Side-chain variants of a nanobody against a DUF4242 domain-containing protein

A methionine, set in a loop beside a proline, marked the site studied on the target, a DUF4242 domain-containing protein. All structures and binding effects here were predicted rather than measured, and may be mistaken.

Target sequence: MPDYVIERDMPGAGQLGPADLKGASQHSCSVIKDLGPDIEWVHSYVTDDKIYCVYRAPDEQLIRDHAERSGFPANRISQVRAMIDPTTAEG

Starting nanobody: QWQLVESGGGLVQAGGSLRLSCTASGFTVSKTMNGWYRQTAGNEREWVAFIQAMDHTLYADSVKGRFTISRDNAKNTVYLQMNSLKPEDTAVYYCAAFGIYQTDSSWGQGTPVTVSS

Predicted complex (target, then binder):
Amino acid sequence: MPDYVIERDMPGAGQLGPADLKGASQHSCSVIKDLGPDIEWVHSYVTDDKIYCVYRAPDEQLIRDHAERSGFPANRISQVRAMIDPTTAEG
Amino acid sequence: QWQLVESGGGLVQAGGSLRLSCTASGFTVSKTMNGWYRQTAGNEREWVAFIQAMDHTLYADSVKGRFTISRDNAKNTVYLQMNSLKPEDTAVYYCAAFGIYQTDSSWGQGTPVTVSS
């Protein structure tokens, strides 16, 4: 099943405190439950003004459905073609 | 196209209340994530509150319990109810709308709020 990186433009995202991040995460998980077992939230990186999410889904449509139901922006959705790290240089 | 117009700012005594309004044209606020921000001179713009689809709300710690963000979909308007105002709340307040699928944001012009001690 493909991985996707979702970019979400949310100015001020880096100012969300732990309680806010918990609430936002609970909201996202509730939407994922409603969408069914074919969409999986792997993790997210929260930066100053943007959140980068990694999801696993059969196609982009479930990721768009999640964005619409939750109200989290999904400004760019990119399918992961490869993962690289320092061990890739050693092959 | 997407336009936001803030109103309701002004001068108020500490402990007082103001209600800010942000009226949208060219789009429907219920289909966006909306926020309020504020800026003091010489500082970066500070996030105050978000309202998401299904009216899920998030607040900065400095305003929790005092400020309430809400939306009137019939009037295409977002509100910020500000209670128990402090001099530290003095700033220019901006509303913003963020499309779910669009890369653009829309920002209002700002409405000044002054809280005197």
């Amino acid at each position: 099943m493909p991985d996707y990186v979702i970019e979400r433009d949310m100015p001020g995202a880096g100012q969300l405190g732990p309680a806010d991040l918990k609430g936002a995460s609970q909201h996202s998980c509730s939407v994922i439950k409603d969408l069914g077992p074919d969409i999986e939230w792997v993790h997210s990186y929260v930066t100053d003004d943007k959140i980068y999410c990694v999801y696993r889904a059969p196609d982009e449509q479930l990721i768009r459905d999640h964005a619409e139901r939750s109200g989290f922006p999904a400004n760019r959705i990119s399918q992961v073609r490869a993962m690289i790290d320092p061990t890739t240089a050693e092959g | 196209q997407w336009q936001l117009v803030e109103s309701g700012g002004g001068l108020v005594q500490a402990g007082g209340s103001l209600r800010l309004s942000c009226t949208a044209s060219g789009f429907t606020v219920s289909k966006t994530m909306n926020g309020w921000y504020r800026q003091t001179a010489g500082n970066e713009r500070e996030w105050v509150a978000f309202i998401q689809a299904m009216d899920h709300t998030l607040y900065a710690d400095s305003v929790k319990g005092r400020f309430t963000i809400s939306r009137d979909n019939a009037k295409n308007t977002v509100y910020l109810q500000m209670n128990s105002l402090k001099p530290e709340d003095t700033a220019v307040y901006y509303c913003a709308a963020f499309g779910i699928y669009q890369t653009d944001s829309s920002w209002g012009q700002g409405t000044p709020v002054t809280v005197s001690s």

Numbering is sequential along each chain, not by an antibody scheme. Initially, binder M33 and F50 rested on target M10, while binder Y37, F98 and W107 gathered around target P11. Each trial edited the incumbent, the best nanobody so far.

In trial 1, the I100L substitution in CDR3 was predicted to be about neutral for affinity. Leucine kept the backbone hydrogen bond with target A74 and the packing against G71, losing only the contact with A67. The starting design remained the incumbent.

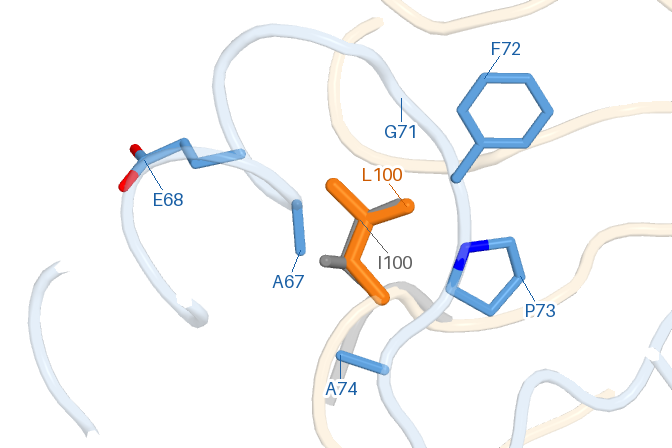
I100L beside target A67, G71 and A74, with the old side chain gray, the new one orange and target residues blue. Only one of the repeated predictions is pictured each time, with dashes for its possible hydrogen bonds; some don't hold up in repeat predictions, and the text doesn't count them.

For the M33H/H56Q variant in trial 2, predicted binding deteriorated sharply. Binder M33 in CDR1 had lain against target M10 and P73, and binder H56 in CDR2 against target H27. The variant could not be placed reliably, so its contacts were unknown, and neither edit could be singled out.

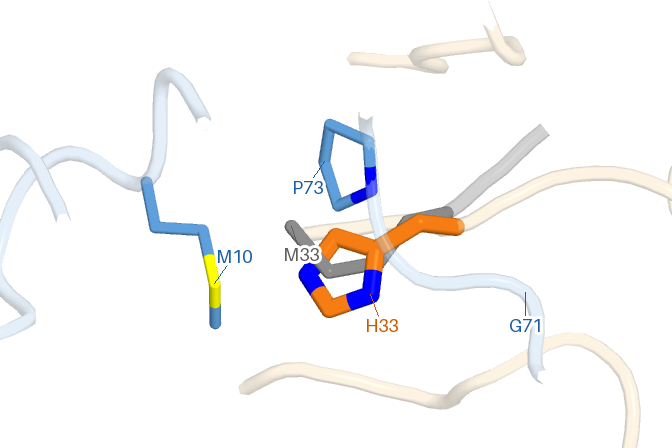
M33H near target M10, G71 and P73.

In trial 3, the Q52L variant was predicted to perform far better than the incumbent, and replaced it. Glutamine in this CDR2 position had touched target G71 and F72, whereas leucine touched only F72. Binder A53 gained a backbone hydrogen bond with target S70, and binder H56 reached target G23. A nonpolar side chain plausibly suited the phenyl ring better than an amide and helped seat the loop.

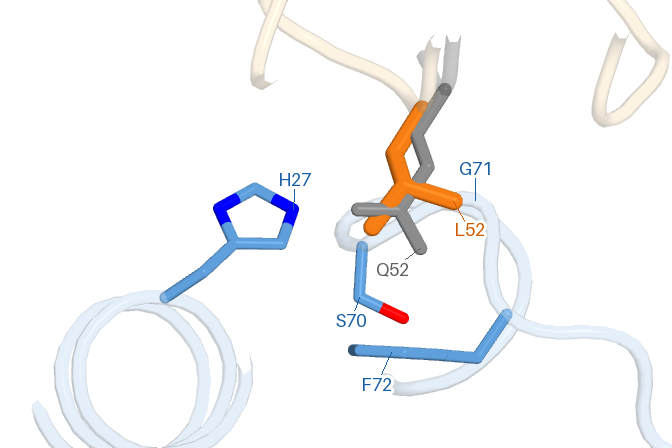
Q52L near target S70, G71 and F72.

The computed effect of M33W/F50N on affinity, in trial 4, was strongly detrimental. Both original side chains had contacted target M10, and no dependable arrangement of the complex emerged without them. Added bulk at 33, added polarity at 50, or both may have disrupted this hydrophobic patch.

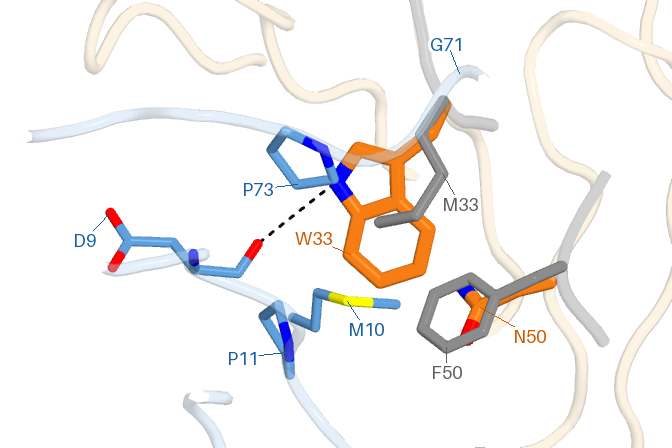
M33W and F50N near target M10, P11 and P73.

In trial 5, the M33Y/A53N substitutions greatly reduced predicted affinity. Tyrosine still met target M10 and P73, but asparagine lost alanine's backbone bond and packing with target S70. Binder H56 also left target G23, and binder I100 left target A67. A new bond from binder G99 to target N75 evidently did not compensate.

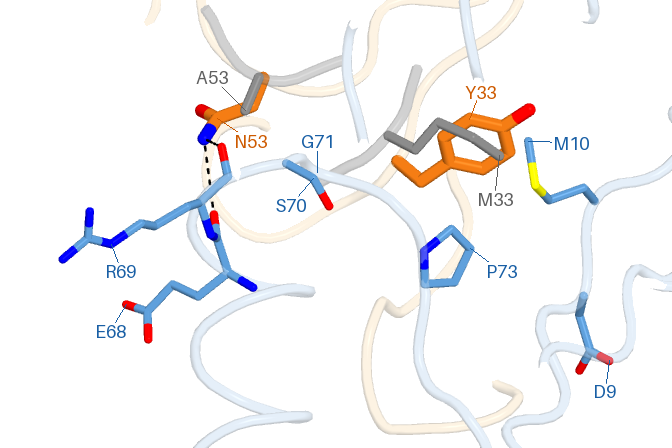
M33Y and A53N near target M10, S70 and P73.

For F50I/A53G in trial 6, modelled binding deteriorated severely. Glycine retained the bond with target S70 and added one to H27, but isoleucine made no stable contact where phenylalanine had met target M10. Binder L58 also lost target L16. Removal of the ring was a plausible cause, although glycine's flexibility could have contributed.

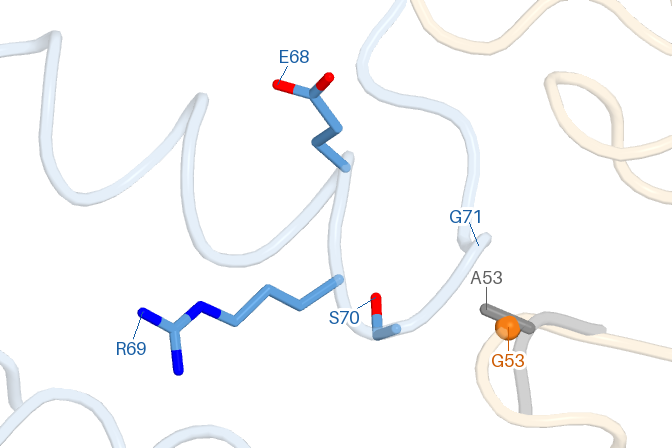
A53G near target R69, S70 and G71.

In trial 7, the A53Y/Y59D variant was predicted to perform far worse than the incumbent. Tyrosine lay against target E68, S70 and G71 without alanine's backbone bond. At binder position 59, which had only grazed target D20, aspartate brought two negative charges together, suggesting repulsion as one possible cost.

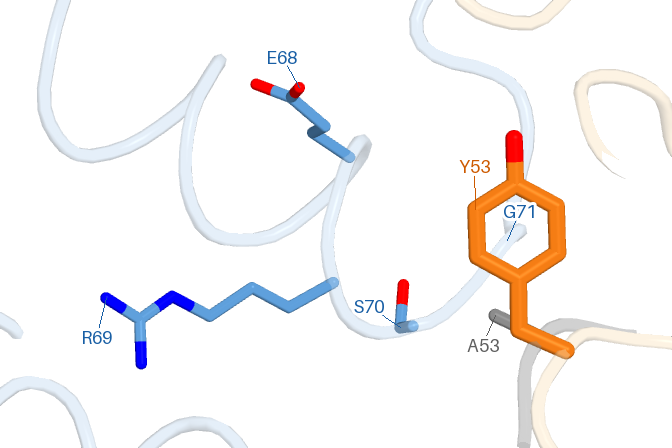
A53Y near target E68, S70 and G71.

The expected effect of F50D alone on affinity, in trial 8, was strongly detrimental. Phenylalanine had covered target M10, whereas the aspartate variant had no trustworthy placement. Burying a small charged group against methionine was probably a poor exchange for a broad nonpolar ring.

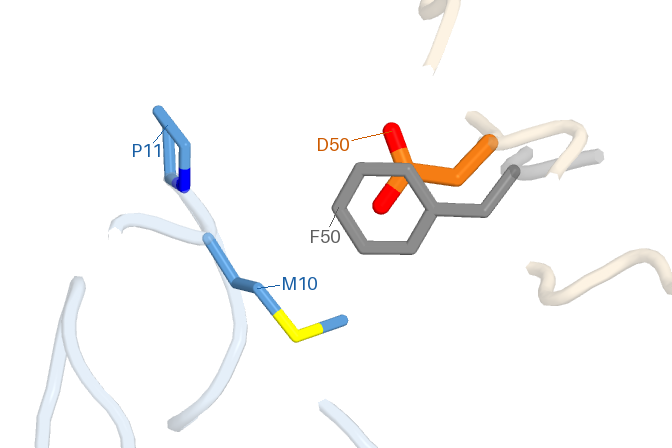
F50D near target M10 and P11.

In trial 9, the A53S/Q102S substitutions reduced predicted affinity. Binder S53 only brushed target H27 and S70, giving up the backbone bond, and binder I100 shifted from target G71 to P73. Binder S102 and G99 gained backbone bonds to target N75, so additional hydrogen bonds did not ensure a better design.

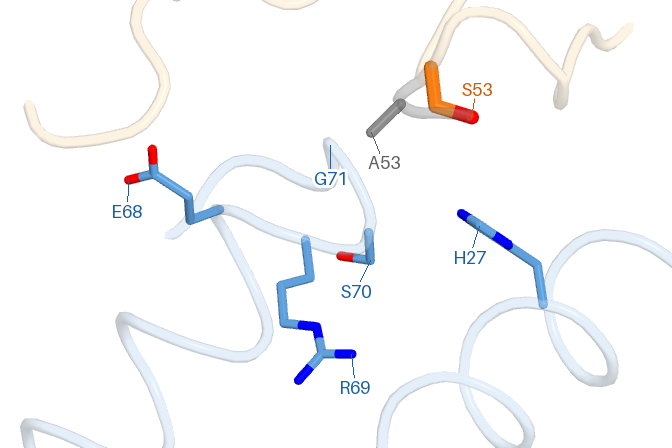
A53S near target H27 and S70.

For the L58W variant in trial 10, binding was predicted to deteriorate. Tryptophan kept leucine's contacts with target L16, D20 and A24, reached F72 and bonded to the D20 backbone. However, binder A53 lost target S70, and binder H56 lost its bond to target G23. The large indole may have displaced the rest of CDR2.

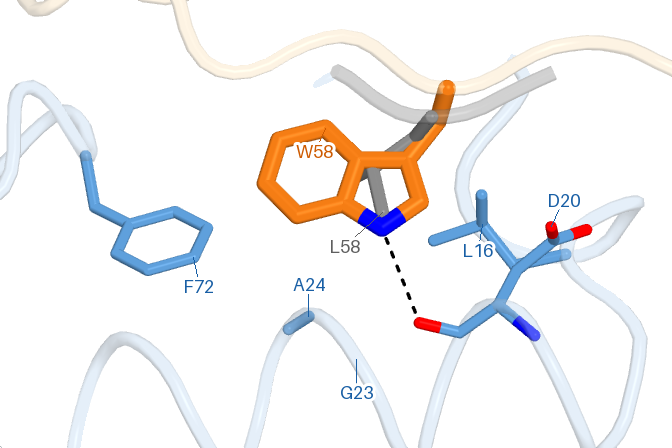
L58W near target L16, D20, A24 and F72.

In trial 11, the Y59F variant performed on par with the incumbent in the predictions and was not retained. Both rings merely skimmed target D20, so the hydroxyl appeared dispensable.

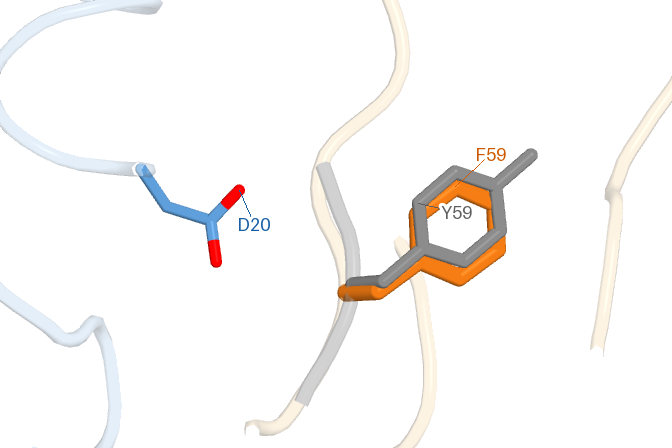
Y59F near target D20.

The predicted effect of M54K/Y101L on affinity, in trial 12, was beneficial, and both edits joined the incumbent. Lysine gave up methionine's packing on target H27 and lay loosely near D34 and R69. In CDR3, leucine packed against target R64 and E68, to which tyrosine had hydrogen-bonded, and binder G99 gained a backbone bond to target N75. CDR3 may have settled better, but neither edit was tested alone.

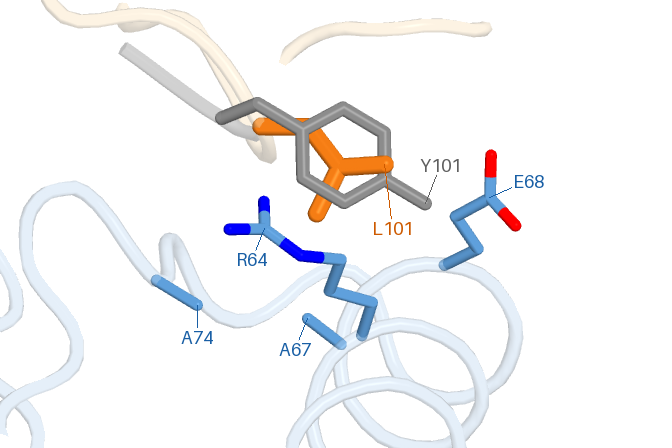
Y101L near target R64 and E68.

In trial 13, the Y59L/I100E substitutions greatly reduced computed affinity. Glutamate abandoned isoleucine's packing on target A67 and G71 and its bond with A74, lying instead against the similarly charged target E68. Binder position 59 lost the backbone bond it had by then formed with target D20, and binder G99 lost its bond to target N75. Charge at a nonpolar anchor was a likely contributor.

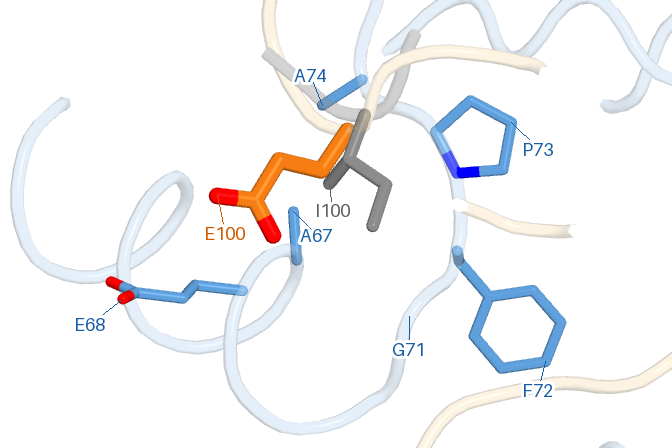
I100E near target A67, E68, G71 and A74.

For A53S alone in trial 14, predicted binding persisted essentially unchanged, and the incumbent stood. The bond with target S70 again disappeared, while binder L52 reached target G71 and binder H56 moved its hydrogen bond from target G23 to H27. This cast suspicion on Q102S in trial 9, although the incumbent had since changed.

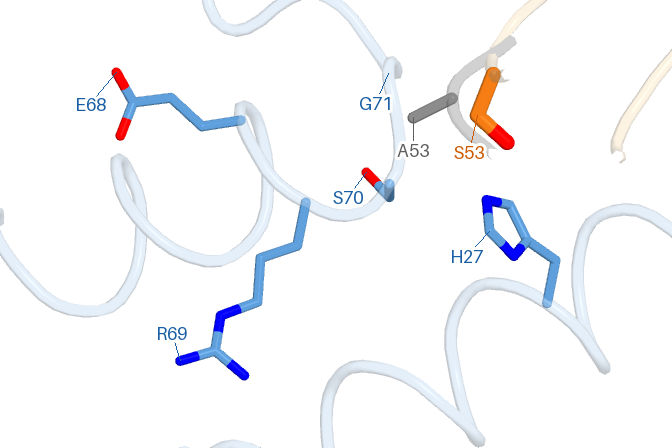
A53S near target H27, S70 and G71.

In trial 15, the L58F/T103H variant was predicted to perform on par with the incumbent, which stayed. Phenylalanine preserved the contacts with target L16, D20 and A24, and histidine added a bond to the backbone of target N75. Binder A53 and H56 lost their bonds to target S70 and G23, so gains and losses may have cancelled.

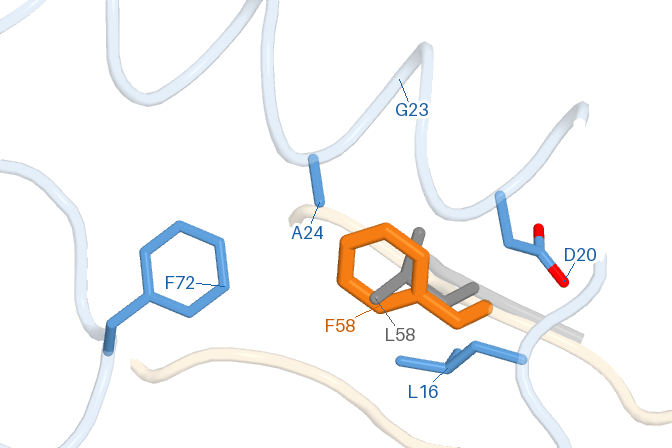
L58F near target L16, D20 and A24.

No appreciable effect on affinity was expected from M33L/L101T in trial 16, and neither edit was kept. Leucine reproduced methionine's packing on target M10 and P73, as suited a similarly sized aliphatic group. Threonine retained target E68 while releasing R64.

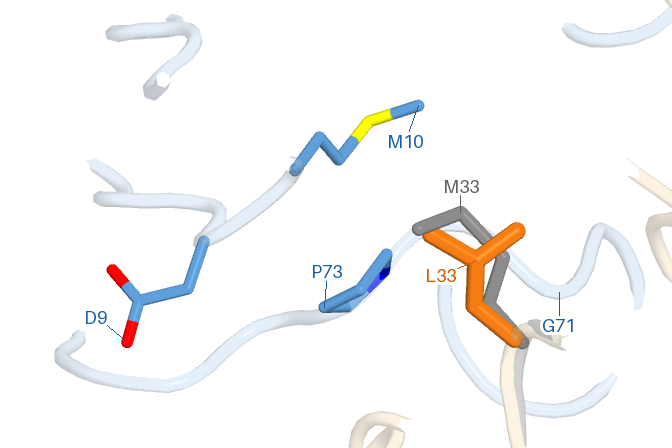
M33L near target M10 and P73.

In trial 17, the L52E/L58Q substitutions sharply reduced predicted affinity. Binder L52 had covered target F72, and binder L58 had met target L16, D20 and A24. The new contacts could not be assigned with confidence, but polar replacements presumably served these largely hydrophobic surfaces poorly.

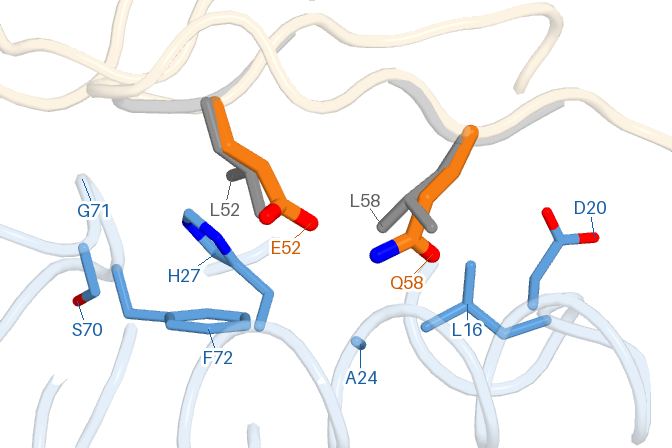
L52E and L58Q, laid onto the earlier design's pose, near target L16, D20, A24 and F72.

For A53H/I100V in trial 18, modelled binding remained about the same, leaving the incumbent in place. Histidine kept the backbone bond with target S70 and added a bond to the E68 backbone. Valine preserved isoleucine's contacts with target A67, G71 and A74, although binder G99 lost its bond to target N75.

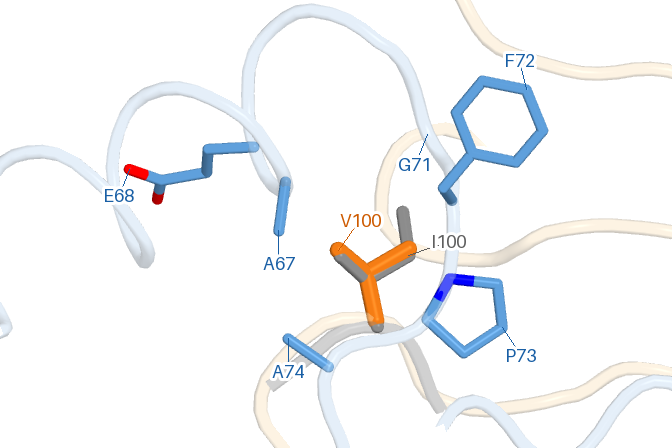
I100V near target A67, G71 and A74.

The best design overall was that of trial 12, carrying Q52L, M54K and Y101L. It was predicted to bind far better than the start, with a confidently modelled interface.

Final nanobody: QWQLVESGGGLVQAGGSLRLSCTASGFTVSKTMNGWYRQTAGNEREWVAFILAKDHTLYADSVKGRFTISRDNAKNTVYLQMNSLKPEDTAVYYCAAFGILQTDSSWGQGTPVTVSS

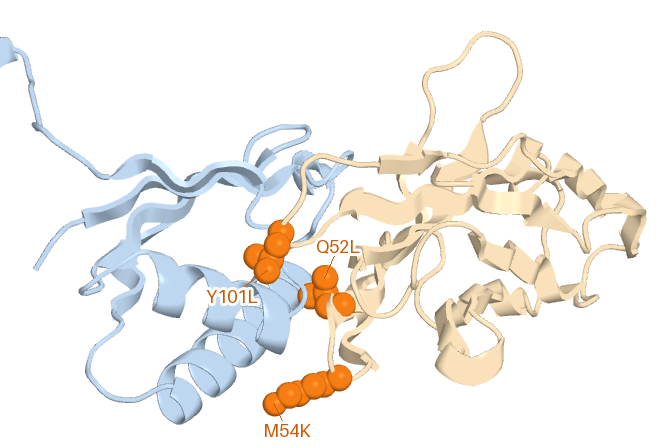
The final complex, with the target pale blue, the binder pale orange and side chains differing from the start as orange spheres.

The predictions favored nonpolar cover for this target's hydrophobic residues: binder L52 against target F72, binder F50 against target M10, and methionine or leucine at binder position 33 against target M10 and P73. The aromatic residues around target P11 were never varied. Binder position 58 accepted leucine or phenylalanine, and position 100 accepted isoleucine, leucine or valine, each keeping the backbone bond with target A74. Binder K54 and L101 were favored as a pair, while position 53 tolerated alanine, serine or histidine. The predictions disfavored aspartate at binder position 50 and tryptophan at 58. On the weaker evidence of paired edits, they also disfavored aromatic rings at 33, other small replacements at 50, and acidic side chains at 52, 59 and 100, the last two lying near target D20 and E68.